Biochemist: The target is 5-methylcytosine-specific restriction enzyme A from Bacillota, perhaps only one domain of it. The binder is an antibody Fv, numbered sequentially along each chain.

Target sequence: MPNKDDFLKEIQKLLNGAKSKGASYIDINSGEVHRSLGGYPGKKHAMPSCCDAMYELMKDNDEIISAPQSGKGASLTIRYYI

Starting design, VH then VL: VH: DVQLQESGPSLVKPSQTLSLTCSVTGDVAIDGNLSWIRKFPGNRLEYMGFVMYRGRTGYNPSLKSRISITRDTSKNQYYLDLNSVTTEDTATYYCANGRRQYWGQGTLVTVSA VL: DIVLTQSPATLSVTPGNSVSLSCRASQSIRFFVHWYQQKSHESPRLLIKYLDLRHSGIPSRFSGSGSGTDFTLSINSVETEDFGMYFCQQRLTIPSTFGGGTKLEIK

A model of the two together, with the target as the first chain:
């Protein structure tokens, strides 16, 4: 099961990849990130830790494209501007 | 690690332009966002605006006619210009990264004749 | 602009006791509330972001809670280094705004 540090590393990797491609932003979805690292979907998952990592990396100008009412769930999608 | 340092004049006359520099060391450029916040006498904080790595800015609407936030990527420096200042612009000015992990120490600017 | 009203303006506490600091928003800010500490002659220090996410290095005695328009910063077993100003911030709408602050002082 991935932990918050694993999610942080994956999201940073995605951000760095977008920067190297010259992208102006990247949309990252929590469900897709957790799936790529494994353990989701499933009875036990670390989706709250995935979402916490995504929020930790947000800046002033980044945008929440979608989120569940609680703010933490598989529908969380953040647009990170590069 | 990351260090932010504000610099500029401590005294500015009314109607002039207040100009400050935030010098950054470390990887704050990877964060890609630098913001200016000021604290008035009486402990009121005001978000002023940001500039991002690729130059996009966002300003507090109350300041939009007077504010400019820019950067020089070659110097890793960020600039605040506030035009037509009055005594009500007297405050301590801070720069901070987009994630608010790092703040400069703050610089007091007094606007007085 | 979204107005954040912090109460009380000043809170006196004996070290070892617990406190709760209130932040109320003029309209819903969902979970987009952040908390800062500022001690005399220091820069603000991020404590909590997005309602309840403690920033790295912040002691577990600090916690955030609430929803919508009513938010609380809780400090369990206040320590002498905790005295100072506390500010809430909303980052849902432009411009981002701060509360007027609560001063936590020794009783």
């Amino acid at each position: 099961m991935p932990n918050k540090d694993d999610f942080l590393k994956e999201i940073q990797k995605l951000l760095n990849g977008a920067k190297s491609k010259g992208a102006s932003y990247i949309d990252i979805n929590s469900g897709e990130v957790h799936r790529s690292l494994g353990g989701y979907p499933g009875k036990k998952h670390a989706m709250p830790s995935c979402c916490d990592a995504m929020y930790e990396l947000m800046k002033d100008n980044d945008e929440i494209i979608s989120a569940p009412q609680s703010g933490k769930g598989a529908s969380l999608t953040i647009r990170y501007y590069i | 690690d990351v260090q932010l340092q504000e610099s500029g004049p401590s005294l500015v006359k009314p109607s002039q332009t207040l100009s400050l520099t935030c010098s950054v060391t470390g990887d704050v450029a990877i964060d890609g966002n630098l913001s200016w916040i000021r604290k008035f006498p009486g402990n009121r904080l005001e978000y002023m605006g940001f500039v991002m790595y690729r130059g996009r800015t966002g300003y507090n609407p109350s300041l939009k006619s007077r504010i400019s936030i820019t950067r020089d990527t070659s110097k890793n420096q960020y600039y605040l210009d506030l035009n037509s200042v009055t005594t009500e612009d007297t405050a301590t000015y801070y720069c901070a990264n987009g994630r608010r992990q790092y703040w400069g120490q703050g610089t007091l600017v007094t606007v007085s004749a | 602009d979204i107005v954040l009203t912090q109460s009380p303006a000043t809170l006196s506490v004996t070290p070892g006791n617990s406190v709760s600091l209130s932040c109320r928003a003029s309209q819903s800010i969902r979970f987009f509330v952040h908390w800062y500490q500022q001690k005399s002659h220091e820069s603000p220090r991020l404590l909590i972001k997005y309602l309840d996410l403690r920033h790295s290095g912040i002691p577990s005695r600090f916690s955030g809670s609430g929803s919508g328009t009513d938010f609380t910063l809780s400090i369990n077993s206040v320590e002498t280094e905790d005295f100072g100003m506390y500010f809430c911030q909303q980052r849902l709408t432009i411009p981002s705004t701060f509360g007027g602050g609560t001063k936590l002082e020794i009783k």

How does this design sit?

Structural biologist: Every structure and every outcome we discuss is computed; nothing here has been measured. In the model, the target's D60 is central: VH R100 and VL R91 form salt bridges with it, and VH S35 and Y47 hydrogen-bond to it. VH R99 hydrogen-bonds to the backbone of L57. CDR-H2 reaches K19, N61, Y81 and I82. On the VL side, F31 and Y50 pack on Y55, F32 on I64, and D52 pairs with K72. This is our first template.

Biochemist: The first candidate carries VH R54H. R54 sits in CDR-H2, against the target's I82. What happens?

Structural biologist: The predicted effect is strongly negative, so the template stays. The model finds no reliable placement for H54, so its contacts can't be read. Histidine is shorter and less reliably charged than arginine, which may be why it can't stand in.

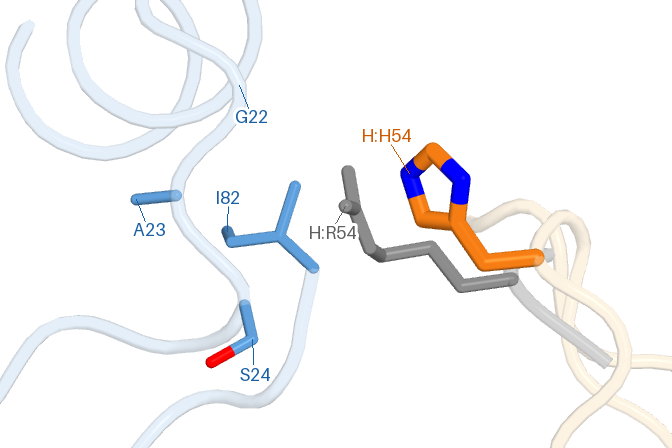
Close-up of VH R54H, old side chain gray and new one orange, with target residues G22, A23, S24 and I82 in blue. In every panel, a dashed line is a polar contact in that particular model; only those that persist from model to model count as bonds in the text.

Biochemist: Next is VL F32M, in CDR-L1, where F32 packs on the target's I64.

Structural biologist: It is expected to enhance affinity, and M32 enters the template. The contact with I64 remains. Methionine is also nonpolar, so it suits isoleucine, but the contact list doesn't show why it should do better than phenylalanine.

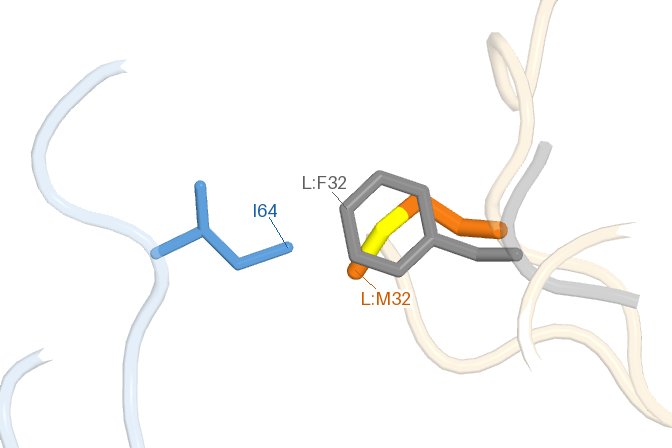
Close-up of VL F32M beside target residue I64.

Biochemist: Now a double mutation, VH R54I with VL L53D. In the current template, R54 hydrogen-bonds to the backbone of G22 and A23 and packs on G22 and I82. L53, in CDR-L2, packs on the target's D52, Y55 and E56.

Structural biologist: A large loss of affinity is predicted, and the template is unchanged. Neither new side chain is placed dependably. Isoleucine can't make arginine's side-chain hydrogen bonds, and aspartate would put negative charge near D52 and E56. Either could plausibly hurt; the pair can't say which does.

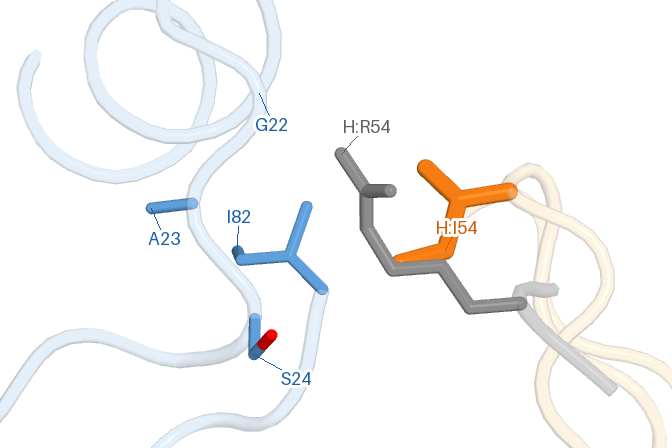
Close-up of VH R54I with target residues G22, A23, S24 and I82.

Biochemist: What about VH R99N? R99 is in CDR-H3, bonded to the backbone of L57 and packed on L57 and K59.

Structural biologist: It is expected to reduce affinity severely, so R99 is kept. The modelled complex loses its dependable arrangement. Asparagine is polar but much shorter, and probably can't cover the same ground.

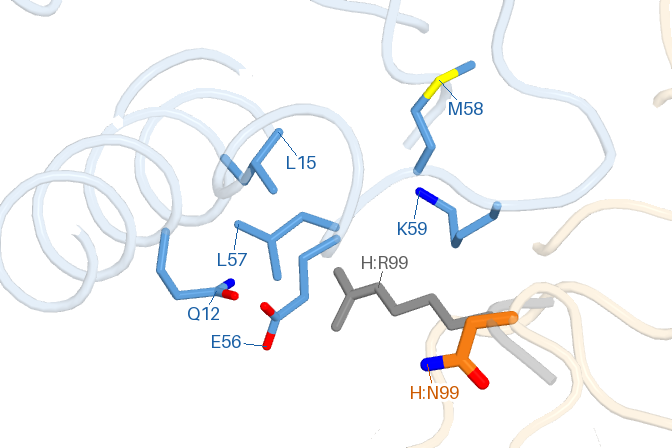
Close-up of VH R99N with target residues Q12, L15, E56, L57, M58 and K59.

Biochemist: One residue earlier in CDR-H3, the candidate has VH G98Q. G98 shares a backbone-to-backbone hydrogen bond with D60.

Structural biologist: The predicted effect is negative, and large; G98 remains in the template. No trustworthy placement emerges for Q98. Glycine has no side chain, so a likely problem is simply the bulk glutamine adds so close to the target.

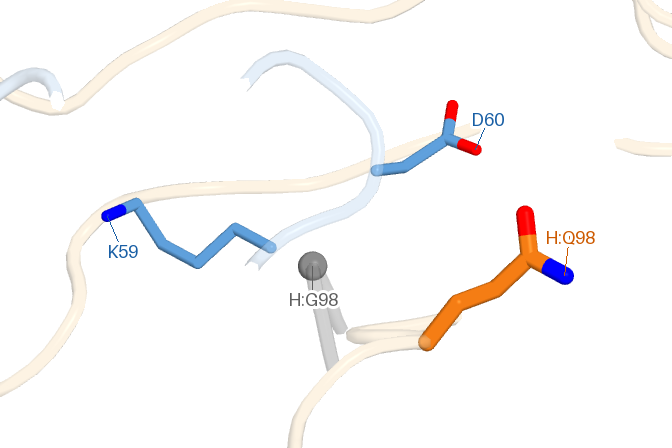
Close-up of VH G98Q, laid onto the earlier design's pose, with target residues K59 and D60.

Biochemist: Then VL F31N together with VL Q89T. F31, in CDR-L1, packs on Y55, I64, A67 and G71; Q89, in CDR-L3, only grazes D60.

Structural biologist: This pair is expected to reduce affinity, and the template holds. N31 keeps only faint contact with Y55, S70 and G71, and T89 has no steady contact. VL K49 also loses its hydrogen bonds to the backbone of Y55 and E56, and L53 its packing on Y55. Losing an aromatic ring from a largely nonpolar patch is a plausible cause, though Q89T isn't separated from it.

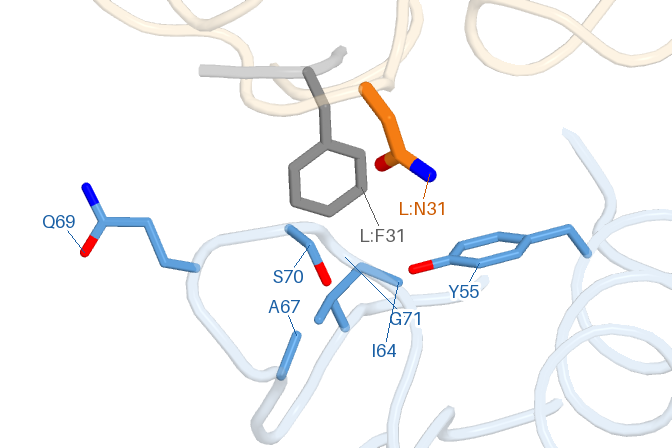
Close-up of VL F31N with target residues Y55, I64, A67, Q69, S70 and G71.

Biochemist: Back to R99, this time VH R99D, paired with VL R30Y. R30 is in CDR-L1, at the fringe near A67.

Structural biologist: A severe loss is predicted, leaving the template as it was. The model doesn't settle on a dependable complex. R99D reverses a charge and shortens the side chain, which fits the poor result with asparagine, but R30Y could contribute too.

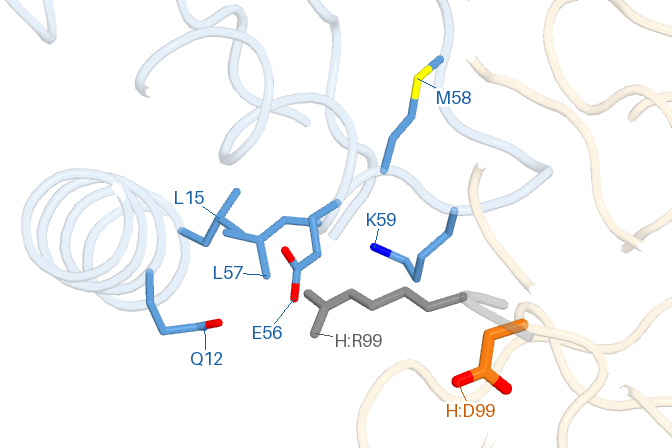
Close-up of VH R99D with target residues Q12, L15, E56, L57, M58 and K59.

Biochemist: Does R30 matter by itself? This candidate has VL R30Q alone.

Structural biologist: The predicted effect is strongly negative, so R30 stays. That is surprising for a residue with so little contact. Q30 loses its slight touch on A67, while K49's hydrogen bond to the backbone of Y55 and R91's packing on D60 also disappear. Those contacts don't explain how a fringe residue has so large an effect.

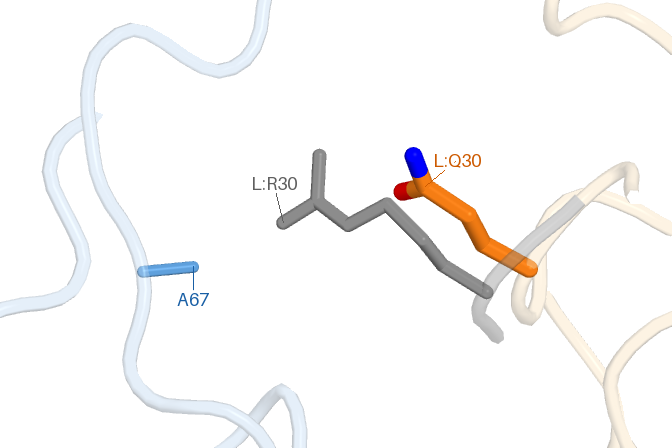
Close-up of VL R30Q with target residue A67.

Biochemist: Now CDR-H1: VH D31G with VH N33R. Both original residues pack on K59.

Structural biologist: Affinity is expected to fall sharply, and both originals are retained. The new residues have no dependable placement. D31G removes a negative charge near a lysine and N33R adds a positive one, so a poorer charge match is a fair inference, with the two shares unresolved.

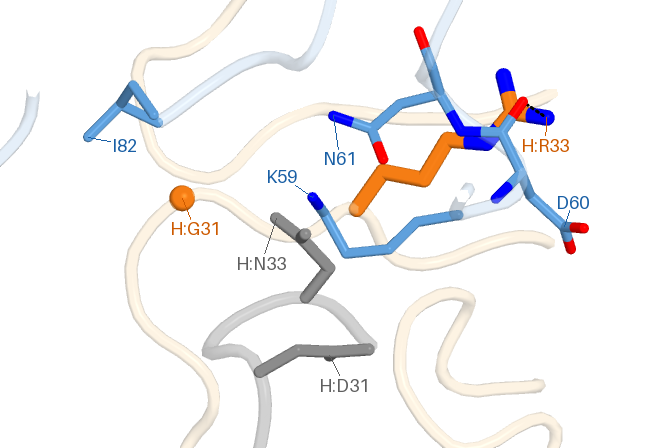
Close-up of VH N33R and D31G with target residues K59, D60, N61 and I82.

Biochemist: The next pair is VH G98D and VL L53G, at two positions we have already met.

Structural biologist: Another large loss is predicted, with no change to the template. Here the model does show the contacts: D98 hydrogen-bonds to the backbone of D60 but brings like charge close to it, and VH R100 loses its packing there. G53 gives up L53's contacts, although VL S56 gains a hydrogen bond to the target's E56. Repulsion between the aspartates probably contributes, but the pair doesn't isolate it.

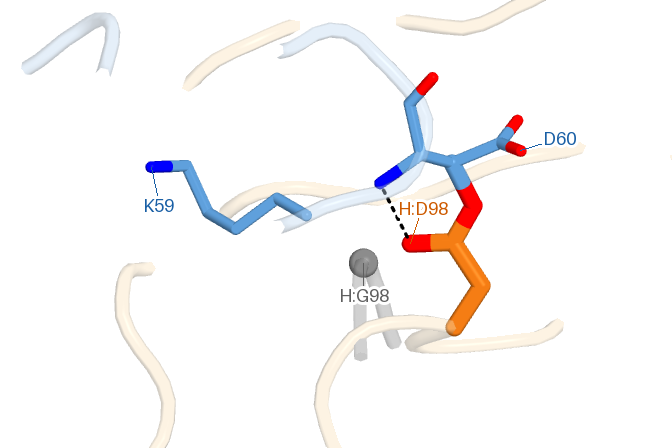
Close-up of VH G98D with target residues K59 and D60.

Biochemist: And VH G98N, which is uncharged and smaller than glutamine?

Structural biologist: It is expected to reduce affinity greatly, so glycine stays. Again the complex has no reliable modelled arrangement. As asparagine has no charge, repulsion can't be the whole story at 98; having any side chain there may be the trouble.

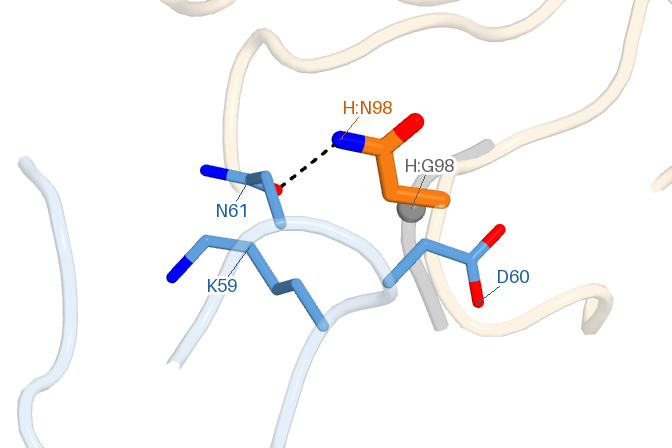
Close-up of VH G98N with target residues K59, D60 and N61.

Biochemist: Two CDR-H2 mutations come together next: VH F50S and VH Y53R. F50 packs on N61, and Y53 on K19.

Structural biologist: The predicted effect is positive, and both enter the template. S50 hydrogen-bonds to D60 and N61, a polar match that phenylalanine couldn't offer. R53 packs on K19 and I82 despite sitting near K19's like charge. VH S35 regains a bond to D60, while VL K49 loses one to the backbone of Y55. The polar match at 50 is an appealing reason, but the gain belongs to the pair.

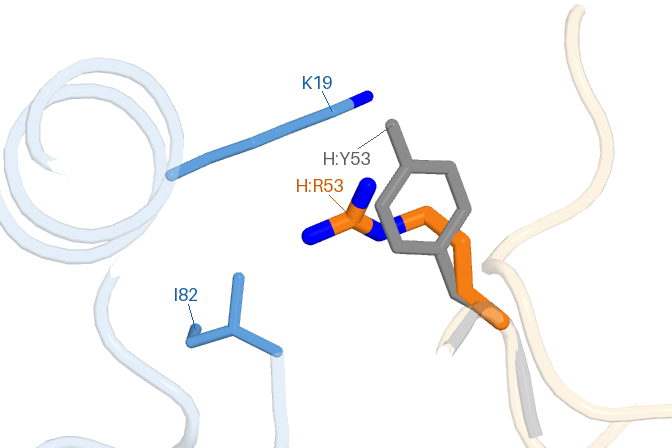
Close-up of VH Y53R with target residues K19 and I82.

Biochemist: VL F31D comes with VL K49N. F31 still packs on Y55, I64, A67 and G71; K49, a framework residue, bonds to the backbone of E56 and packs on it.

Structural biologist: A large drop in affinity is predicted, and neither mutation is kept. D31 only grazes S70 and K72, and N49 has no steady contact. VL M32 gains packing on Y55, and VH N33 and Y47 gain hydrogen bonds, without rescuing the prediction. A charged group is a poor replacement for an aromatic one on this patch, though losing K49 may matter as well.

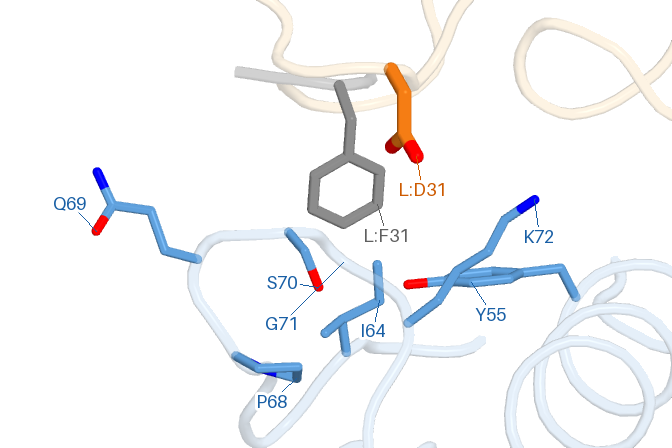
Close-up of VL F31D with target residues Y55, I64, P68, Q69, S70, G71 and K72.

Biochemist: In CDR-H2 again, VH M52K with VH R56S. M52 packs on N61 and Y81; R56 hydrogen-bonds to Y81 and packs on it.

Structural biologist: Affinity is expected to fall steeply, so the template keeps M52 and R56. K52 still packs on N61 and Y81, but S56 has no steady contact, and VH S50 loses its bond to D60. Serine is probably too short to replace arginine against Y81. How much M52K adds is unclear from this pair.

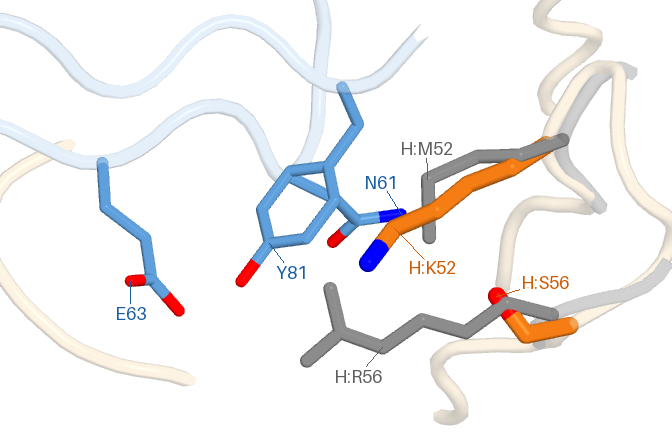
Close-up of VH M52K and R56S with target residues N61, E63 and Y81.

Biochemist: VH G32S is a small change in CDR-H1, at a residue with no steady target contact.

Structural biologist: The predicted effect is negative, and G32 is retained. S32 has no steady contact either, so the interface doesn't explain the loss.

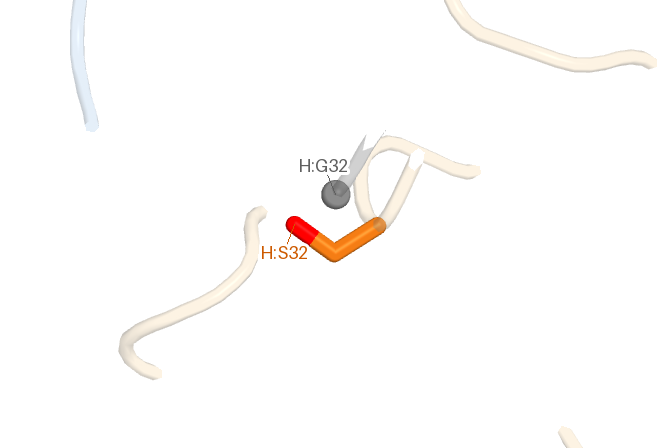
Close-up of VH G32S, with no target residue close enough to be drawn.

Biochemist: Now VH R56S reappears, this time with VL R30Y. R30 lightly touches A67 and P68.

Structural biologist: The pair is expected to reduce affinity, and the template stands. Both new residues lack steady contact. Losing R56's hold on Y81 is a reasonable explanation, but R30Y may share the blame.

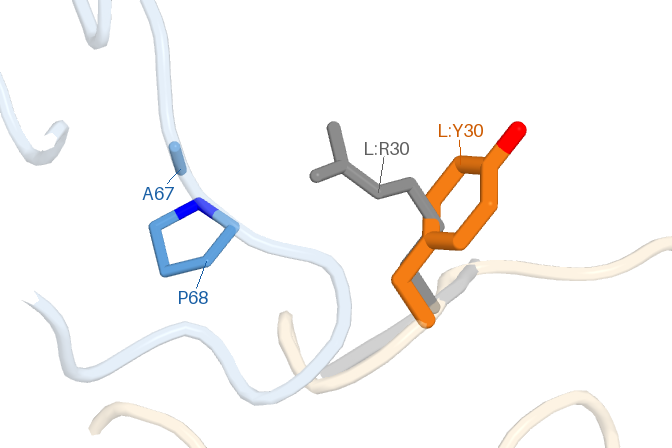
Close-up of VL R30Y with target residues A67 and P68.

Biochemist: Then VH R53L with VH R54K. R53 packs on K19 and I82, and R54 on I82.

Structural biologist: A large loss is predicted, so both arginines stay. L53 only skims K19 and I82. K54 does pack on I82 and bonds to the backbone of G22 and A23, so those contacts alone don't secure affinity. VL R91 loses its packing on D60 and its bond to that residue's backbone. Leucine's weaker coverage may matter, but the two mutations aren't separated.

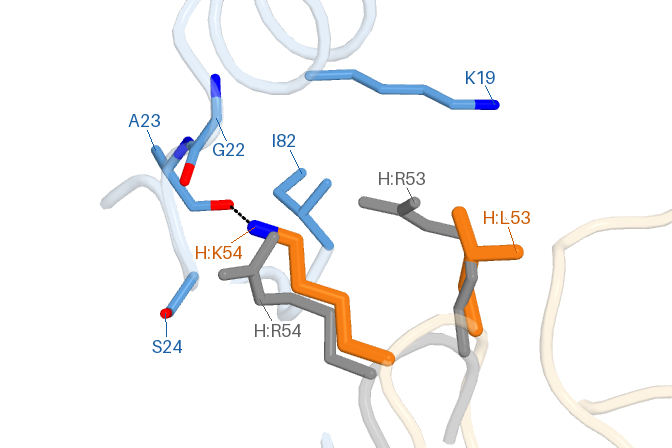
Close-up of VH R54K and R53L with target residues K19, G22, A23, S24 and I82.

Biochemist: Last, VH R53W with VL S96G. S96 is in CDR-L3, without steady target contact.

Structural biologist: This candidate is expected to enhance affinity, and both mutations join the template. W53 packs on K19 and I82 without R53's like charge, a plausible advantage. G96 still has no steady contact. VH N33 and VL K49 gain hydrogen bonds to the target's backbone, while S50 loses its bond to D60. S96G's share is unknown.

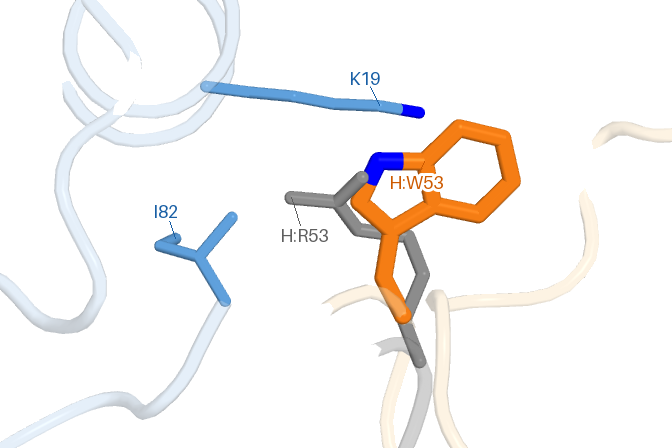
Close-up of VH R53W with target residues K19 and I82.

Biochemist: So which design finishes best?

Structural biologist: The last template, carrying VH F50S and Y53W and VL F32M and S96G relative to the start. Its predicted improvement over the start is large.

Final design, VH then VL: VH: DVQLQESGPSLVKPSQTLSLTCSVTGDVAIDGNLSWIRKFPGNRLEYMGSVMWRGRTGYNPSLKSRISITRDTSKNQYYLDLNSVTTEDTATYYCANGRRQYWGQGTLVTVSA VL: DIVLTQSPATLSVTPGNSVSLSCRASQSIRFMVHWYQQKSHESPRLLIKYLDLRHSGIPSRFSGSGSGTDFTLSINSVETEDFGMYFCQQRLTIPGTFGGGTKLEIK

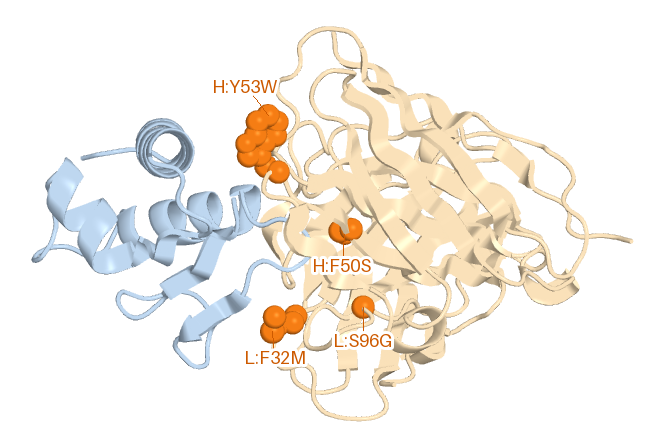
The whole final complex, target pale blue and binder pale orange, with side chains that differ from the start as orange spheres.

Biochemist: What does this target want from a binder?

Structural biologist: The predictions favor positive charge facing D60, from VH R100 and VL R91, though neither was varied. They favor glycine at VH 98: glutamine and asparagine each look costly alone, and aspartate does in a pair. Arginine is favored at VH 99 and 54, where R99N and R54H fail singly and the other replacements fail in pairs.

At VH 53, a broad aromatic such as tryptophan looks suited to K19 and I82, and at VH 50 a small polar residue suits D60 and N61; both lessons come from paired mutations. At VL 32, methionine is favored against I64. Keep VL F31 on its mostly nonpolar patch, and VH R56 on Y81, with the same caution about pairs. Keep VL R30 and VH G32 too, though their contacts don't say why.

What to avoid is negative charge near D60, short replacements for the key arginines, and polar or charged substitutes for F31.